User: Which surface of the target does this nanobody cover? The target is a TRAM domain-containing protein from a Candidatus Rokubacteria bacterium.

Target sequence: MGTEAVHREGHVPARAITGRSRRLRALGHRKNLAFRQRLLGTAQEVLVLGTRDRVTGRLTGLTGNYVDVTFDGPDTLIGRLAMVRITAVHAKATDGERMP

Starting nanobody: QVQLQESGGGLVQAGGSLTLSCAVSGLSLSSLSVGWFRQAPGKEREFVAAIYGSGGTTYYTDSVKGRFTISRDNAKNTVFLQMNSLKPEDTAVYYCAAREDEDGLVYIRGSHFDYWGQGTQVTVSS

In silico complex, binder last:
């Protein structure tokens, strides 16, 4: 792998994200449902977190407002920024789709 | 059997208005979330607007915000789409779609909807 691209361009290593990301994801899930519902249909820039959901296999991205967004995407996105459109909002989850 | 029937489409000049109706039978409208989608020739079907659940939360795609209004009349078991300030790019077949309501769930993908109408043509001339 090209270590220079991973470490030099503001890229956050996956290990450094994991612990803080869990706490931030919990907060995002507990944010006001109405706030998350207002994001429906919007494009959000997310920081892609270091692990996949063990059951669904989906990635999680964290918005600047600390909302966790689940979406399908390749491992190459981990630790990077991605654009995700919010497609559904549930009581305890927010789903999206990766934009091209 | 839940059935959706659209009506109110037609030809209108740019800047004009139309009201689409979606008559629902087979279930009470109060137990449904209802959306409108549209498909222009050669394009994928896209979300336009929806009204969710008994609380009546509404969502609109950006290109129609401020111009279109979704509403419902439970006594008539009918959902309406008021379309104002119409533009040629609004030309499409408009579809009504529905799903049984789930508390707090909002969504914009066609795959989230279980019931579909046959569509009504809207044509906006320049």
């Amino acid at each position: 792998m090209g270590t220079e691209a991973v470490h030099r361009e503001g890229h956050v290593p996956a290990r450094a994200i994991t612990g803080r990301s869990r706490r931030l994801r919990a907060l995002g899930h507990r944010k006001n449902l109405a706030f998350r519902q207002r994001l429906l249909g919007t494009a959000q820039e997310v920081l892609v977190l270091g692990t996949r959901d063990r059951v669904t296999g989906r990635l999680t991205g964290l918005t600047g407002n600390y909302v966790d967004v689940t979406f399908d995407g390749p491992d190459t996105l981990i630790g990077r920024l991605a654009m995700v459109r919010i497609t559904a909002v549930h009581a305890k989850a927010t789903d999206g789709e990766r934009m091209p | 059997q839940v059935q959706l029937q659209e009506s109110g489409g037609g030809l209108v000049q740019a800047g004009g208005s139309l009201t689409l109706s979606c008559a629902v039978s087979g279930l009470s409208l109060s137990s449904l979330s209802v959306g409108w989608f549209r498909q222009a020739p050669g394009k994928e079907r896209e979300f336009v607007a929806a009204i969710y659940g008994s609380g009546g939360t509404t969502y609109y795609t950006d290109s129609v915000k401020g111009r279109f209004t979704i509403s419902r009349d439970n006594a008539k078991n009918t959902v309406f789409l008021q379309m104002n300030s119409l533009k040629p790019e609004d030309t499409a077949v408009y579809y009504c779609a529905a799903r049984e309501d789930e508390d707090g769930l909002v969504y914009i993908r066609g795959s989230h909807f279980d019931y579909w109408g046959q569509g009504t043509q809207v044509t906006v001339s320049s």

Advisor: It covers the target's strand from T87 to H90, together with Q37 on a helix, L40 in a loop and E97 on another strand. The binder's CDR3 runs along the first strand, and its CDR2 sits by Q37 and L40. Numbering is sequential along each chain, with no antibody scheme. Structures and outcomes alike are computed, not measured, with each substitution judged by how the predicted interface scores.

User: What does L105Q do? The binder's L105, in CDR3, rests against the target's H90.

Advisor: The design ranks worse than the start, which remains the running best. No reliable binding pose emerges, so the new contacts are unknown. Polar glutamine may cover the histidine ring less well than leucine does.

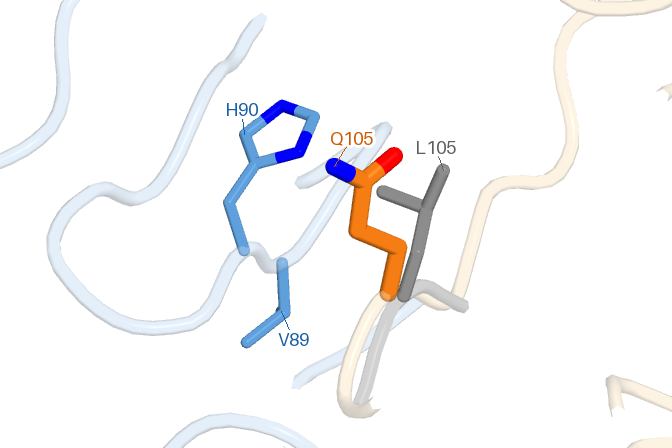
L105Q near the target's V89 and H90, with the old side chain gray, the new one orange and target residues blue. The close-ups each come from a single predicted structure, whose polar contacts are dashed; the text counts only contacts that most of the models share.

User: The binder's V106 touches the target's Q37, L40 and V89, and pairs backbone to backbone with V89. What about V106Y?

Advisor: It is inferior to the start by the score, and its placement is uncertain. Valine suits strand pairing and fits compactly among these residues, where a tyrosine ring probably lacks room.

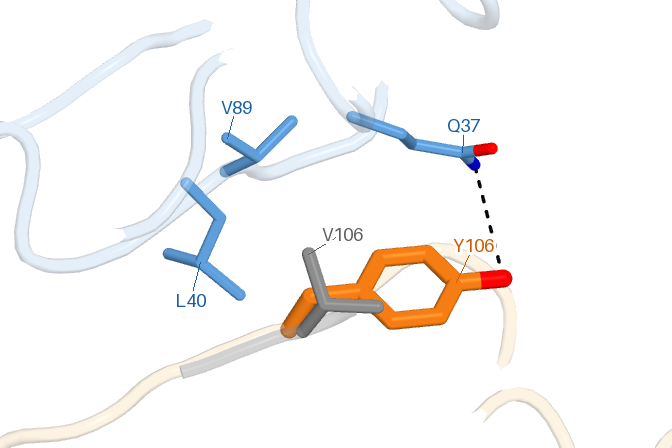
V106Y with the target's Q37, L40 and V89.

User: And I108Y? The binder's I108 lies against the target's L40 and T87 and shares a backbone hydrogen bond with T87.

Advisor: That ranks far worse than the start, with no dependable pose. A branched aliphatic side chain seems to fit beside L40 in a way that a long, flat ring cannot.

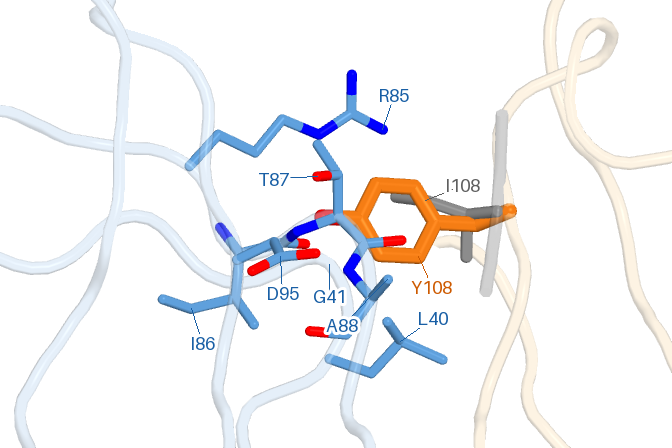
I108Y laid onto the earlier pose, with the target's L40, I86, T87 and A88.

User: The backbone of the binder's G104 hydrogen-bonds to the target's Q37. How does G104Q fare?

Advisor: Far worse than the start, and the binder has no well-defined position. A side chain here may crowd the target's helix, or hinder a backbone bend that glycine adopts easily.

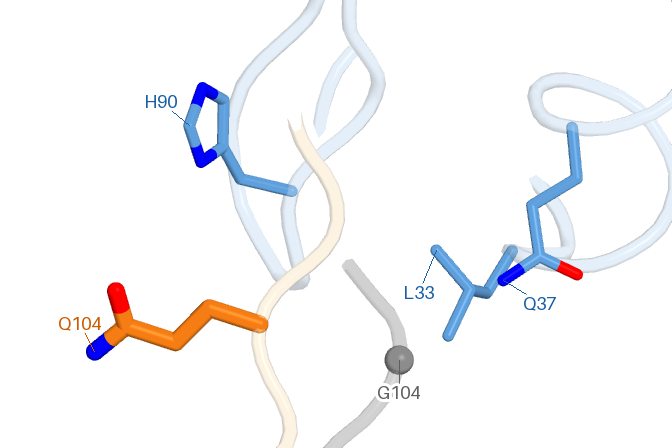
G104Q laid onto the earlier pose, with the target's L33, Q37 and H90.

User: What if the binder's L105, beside the target's H90, is changed by L105F?

Advisor: The design ranks better than the start and becomes the running best, so F105 carries forward. Phenylalanine still contacts H90. Its broad nonpolar face plausibly covers the histidine ring more fully, which fits the poorer showing of glutamine.

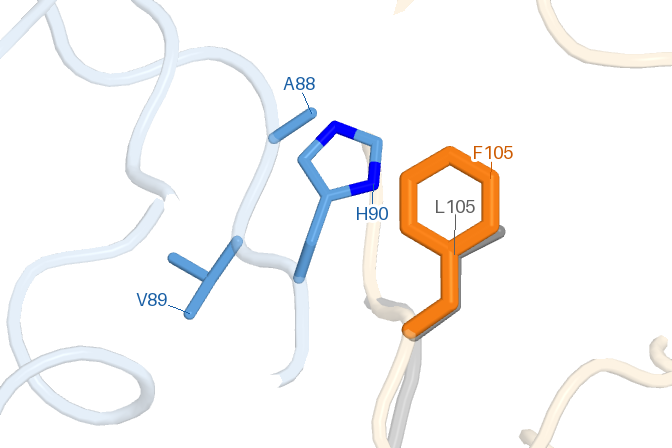
L105F with the target's A88, V89 and H90.

User: With F105 in place, what does G104A do to the glycine that bonds to the target's Q37?

Advisor: It ranks far worse than the running best, and no trustworthy pose is predicted. Alanine adds only a methyl group, which suggests either very little space or a backbone shape that needs glycine.

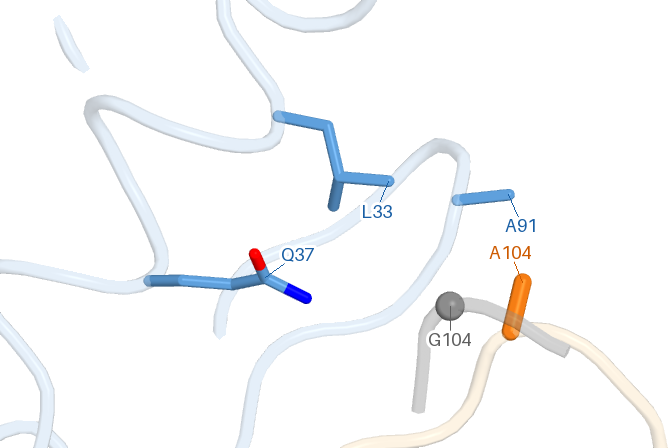
G104A with the target's L33, Q37 and A91.

User: What about V106I, where the binder's valine meets the target's Q37, L40 and V89?

Advisor: By the score it is far inferior to the running best, and its contacts cannot be read with confidence. Isoleucine keeps valine's branching and nonpolar character while adding one carbon. Taken with tyrosine, this points to a tight size limit.

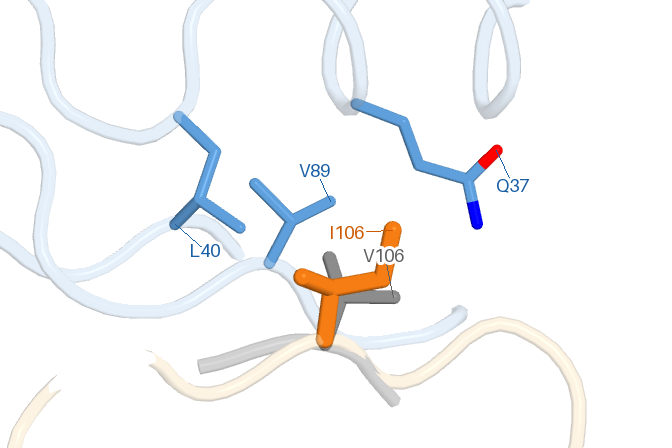
V106I with the target's Q37, L40 and V89.

User: How does G104F turn out, replacing the binder's glycine next to the target's Q37?

Advisor: It ranks far worse than the running best, without a settled pose. Any nonpolar contact the ring could offer apparently fails to make up for the lost space or backbone freedom.

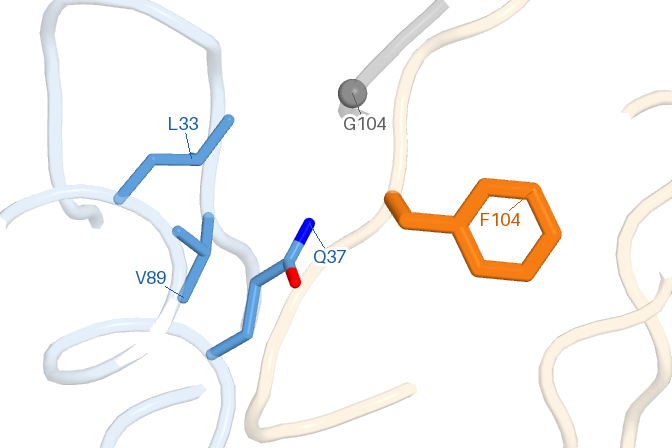
G104F laid onto the earlier pose, with the target's L33, Q37 and V89.

User: In CDR2, the binder's Y52 only grazes the target's L40 in the running best. What happens with Y52R?

Advisor: The design ranks far worse, and its pose is unreliable. So light a contact does not explain so large a drop. Perhaps a charge is unwelcome beside leucine, or the tyrosine supports the binder's own loops.

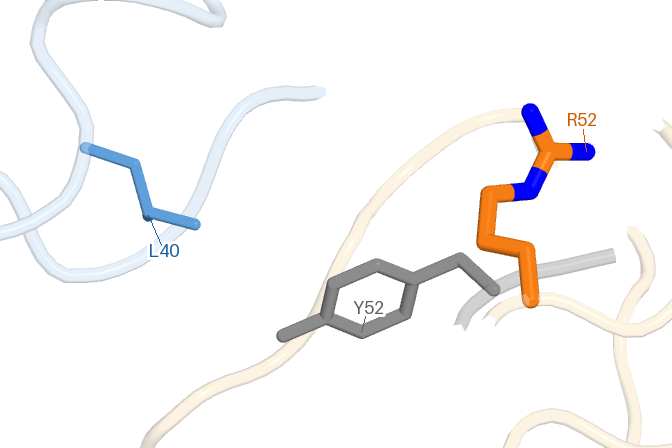
Y52R laid onto the earlier pose, with the target's L40.

User: The binder's Y59, also in CDR2, leans on the target's Q37 and L40 and hydrogen-bonds to the Q37 backbone. What about Y59E?

Advisor: It is far inferior to the running best by the score, with no convincing placement. Glutamate may be poorly suited here because its negative charge would sit near a nonpolar leucine and backbone carbonyl oxygens.

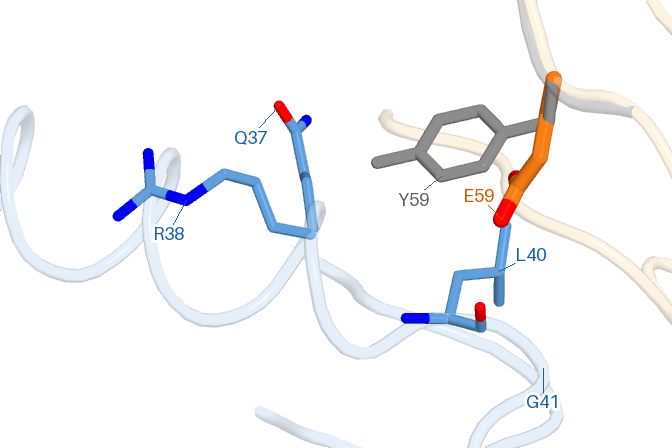
Y59E laid onto the earlier pose, with the target's Q37, R38, L40 and G41.

User: What does G104N do at the binder's backbone contact with the target's Q37?

Advisor: It ranks far worse than the running best, leaving the pose undetermined. Asparagine can often stand in for glycine in unusual turns, so this hints that room matters here as well as backbone shape.

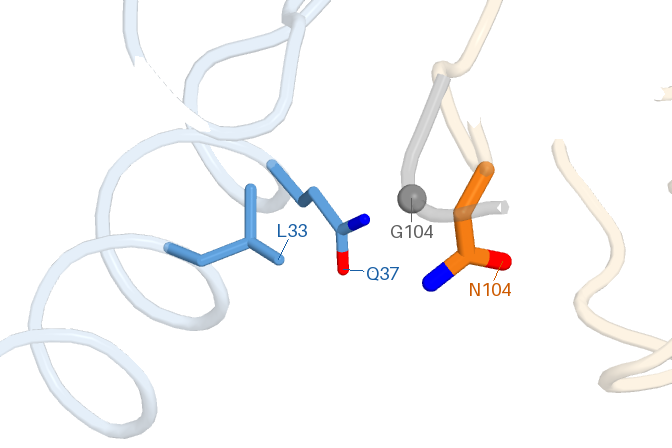
G104N laid onto the earlier pose, with the target's L33 and Q37.

User: And G104R, at the same glycine bonded to the target's Q37?

Advisor: This too ranks far worse than the running best, and no clear pose results. Arginine is flexible, but the base of its side chain presumably meets the same obstacle as the others.

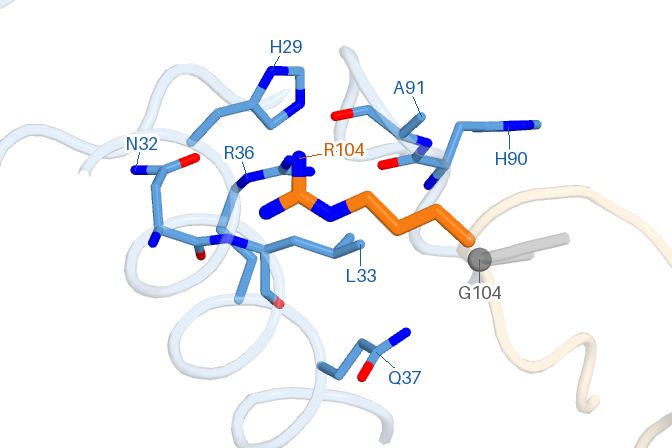
G104R laid onto the earlier pose, with the target's L33, R36, Q37 and H90.

User: How does Y59N fare, replacing the binder's tyrosine that contacts the target's L40 and bonds to the Q37 backbone?

Advisor: It is superior by the score, making the design with F105 and N59 the running best. Asparagine touches L40 but gives up the contacts with Q37, so the contacts alone do not explain the gain. The ring is evidently dispensable, and a small neutral amide may sit here more comfortably than either tyrosine or charged glutamate.

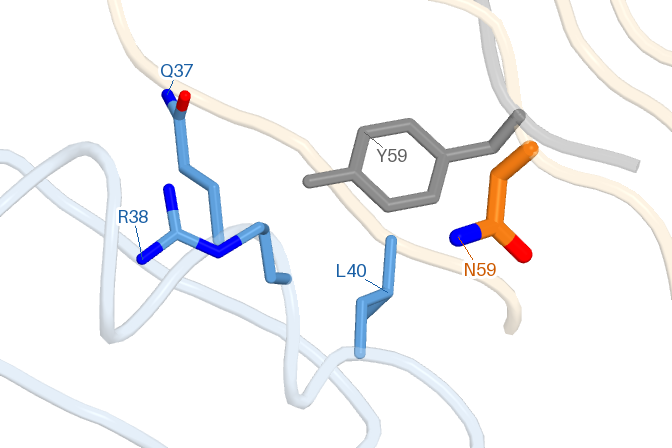
Y59N with the target's Q37, R38 and L40.

User: On that background, what does G104T do where the binder's glycine bonds to the target's Q37?

Advisor: The design ranks far worse than the running best and cannot be placed reliably. Threonine branches right next to the backbone, which probably both crowds the site and restricts the loop.

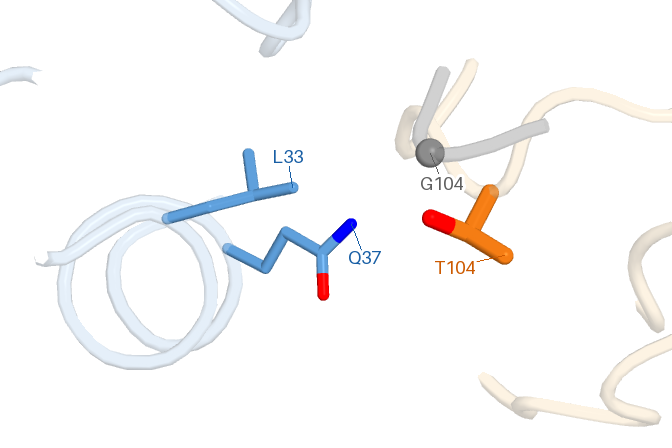
G104T laid onto the earlier pose, with the target's L33 and Q37.

User: The binder's Y107, in CDR3, rests on the target's A88. What about Y107S?

Advisor: It ranks better, and S107 joins F105 and N59 in the running best. Serine keeps the A88 contact and adds a hydrogen bond to the backbone of the target's T87. The binder's R109 also gains hydrogen bonds to T87 and to the backbone of the target's G96. Trading the ring for a short polar group may let CDR3 settle more snugly along the strand.

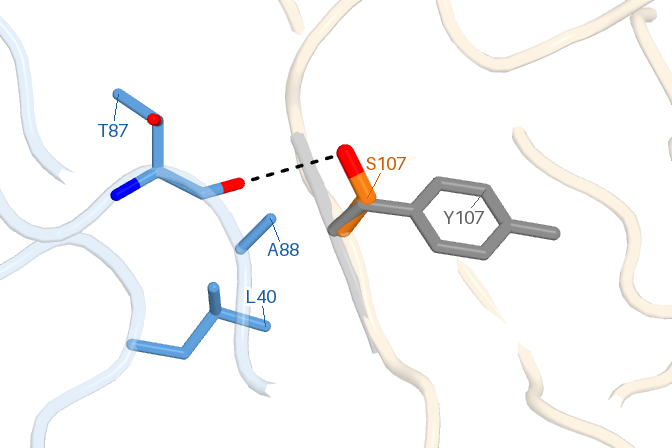
Y107S with the target's L40, T87 and A88.

User: Besides those bonds, the binder's R109 lies against the target's T87 and E97 and forms a salt bridge with E97, though it is near the target's positive R58. What does R109S do?

Advisor: It ranks far worse than the running best. Serine only brushes T87 and E97, and the salt bridge and hydrogen bonds disappear. Arginine's reach and charge appear to be worth much more than any repulsion from R58 costs.

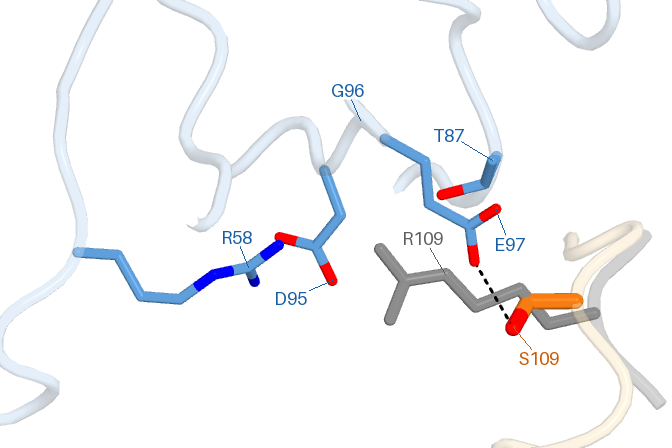
R109S with the target's R58, T87, G96 and E97.

User: The binder's F105 now touches the target's A88 and H90. What happens with the reversion F105L?

Advisor: The design is far inferior to the running best by the score. Leucine keeps the H90 contact but loses A88. This supports the idea that the larger ring helps by spanning more of the strand, even with N59 and S107 present.

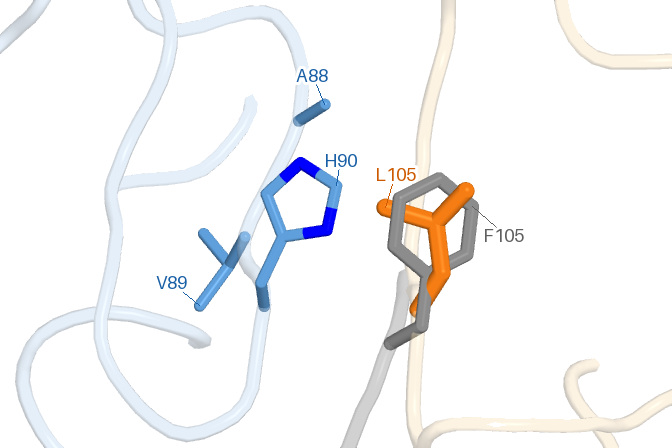
F105L with the target's A88, V89 and H90.

User: And I108S, where the binder's isoleucine contacts the target's L40 and T87 and pairs with the T87 backbone?

Advisor: It ranks far worse than the running best. Serine preserves the backbone pairing and adds its own hydrogen bond to the T87 backbone, but the packing against L40 and T87 is gone. The extra bond seemingly cannot replace nonpolar contact. With tyrosine also ranking poorly, the site appears to want a medium-sized aliphatic group.

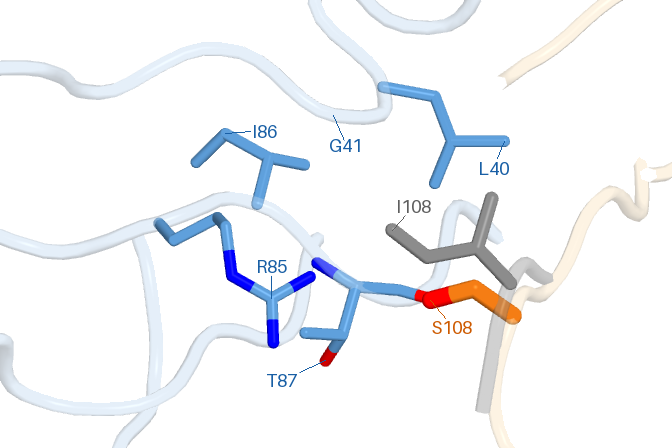
I108S with the target's L40, G41, I86 and T87.

User: Which design is best overall?

Advisor: The one carrying Y59N, L105F and Y107S. It ranks far better than the start, and its interface is predicted with moderate confidence. In this complex, the binder's N59 also hydrogen-bonds to the backbone of the target's L40. Whether it really binds is unknown.

Final sequence: QVQLQESGGGLVQAGGSLTLSCAVSGLSLSSLSVGWFRQAPGKEREFVAAIYGSGGTTNYTDSVKGRFTISRDNAKNTVFLQMNSLKPEDTAVYYCAAREDEDGFVSIRGSHFDYWGQGTQVTVSS

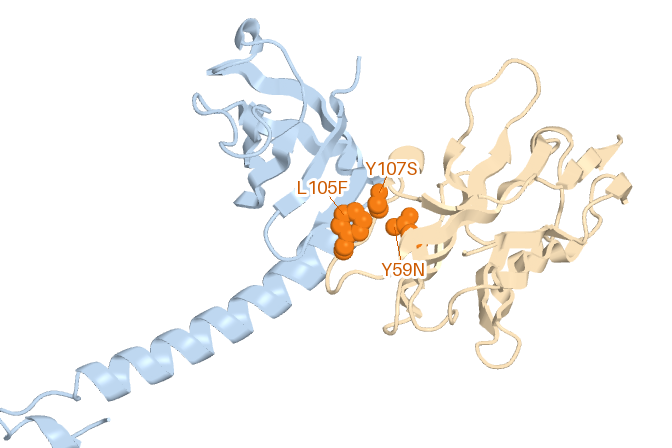
The whole final complex, with the target pale blue, the binder pale orange and the side chains that differ from the start as orange spheres.

User: So what does this target want from a binder?

Advisor: The predictions favor a CDR3 that pairs with the target's strand, with the binder's V106 bonding to the V89 backbone and I108 to the T87 backbone. Those two compact, branched side chains also cover the target's L40. Around them, the favored binder residues are glycine at 104 beside Q37, an aromatic ring at 105 over A88 and H90, a small hydrogen-bonding residue at 107, and arginine at 109 reaching T87, G96 and E97. In CDR2, tyrosine at 52 and a neutral asparagine at 59 suit the surface around L40.

The predictions disfavor every side chain tried at 104, anything tried that is larger than valine at 106, leucine or glutamine in place of the ring at 105, tyrosine or serine at 108, and shortening 109 to serine. They also weigh against the charged residues tried near L40, arginine at 52 and glutamate at 59.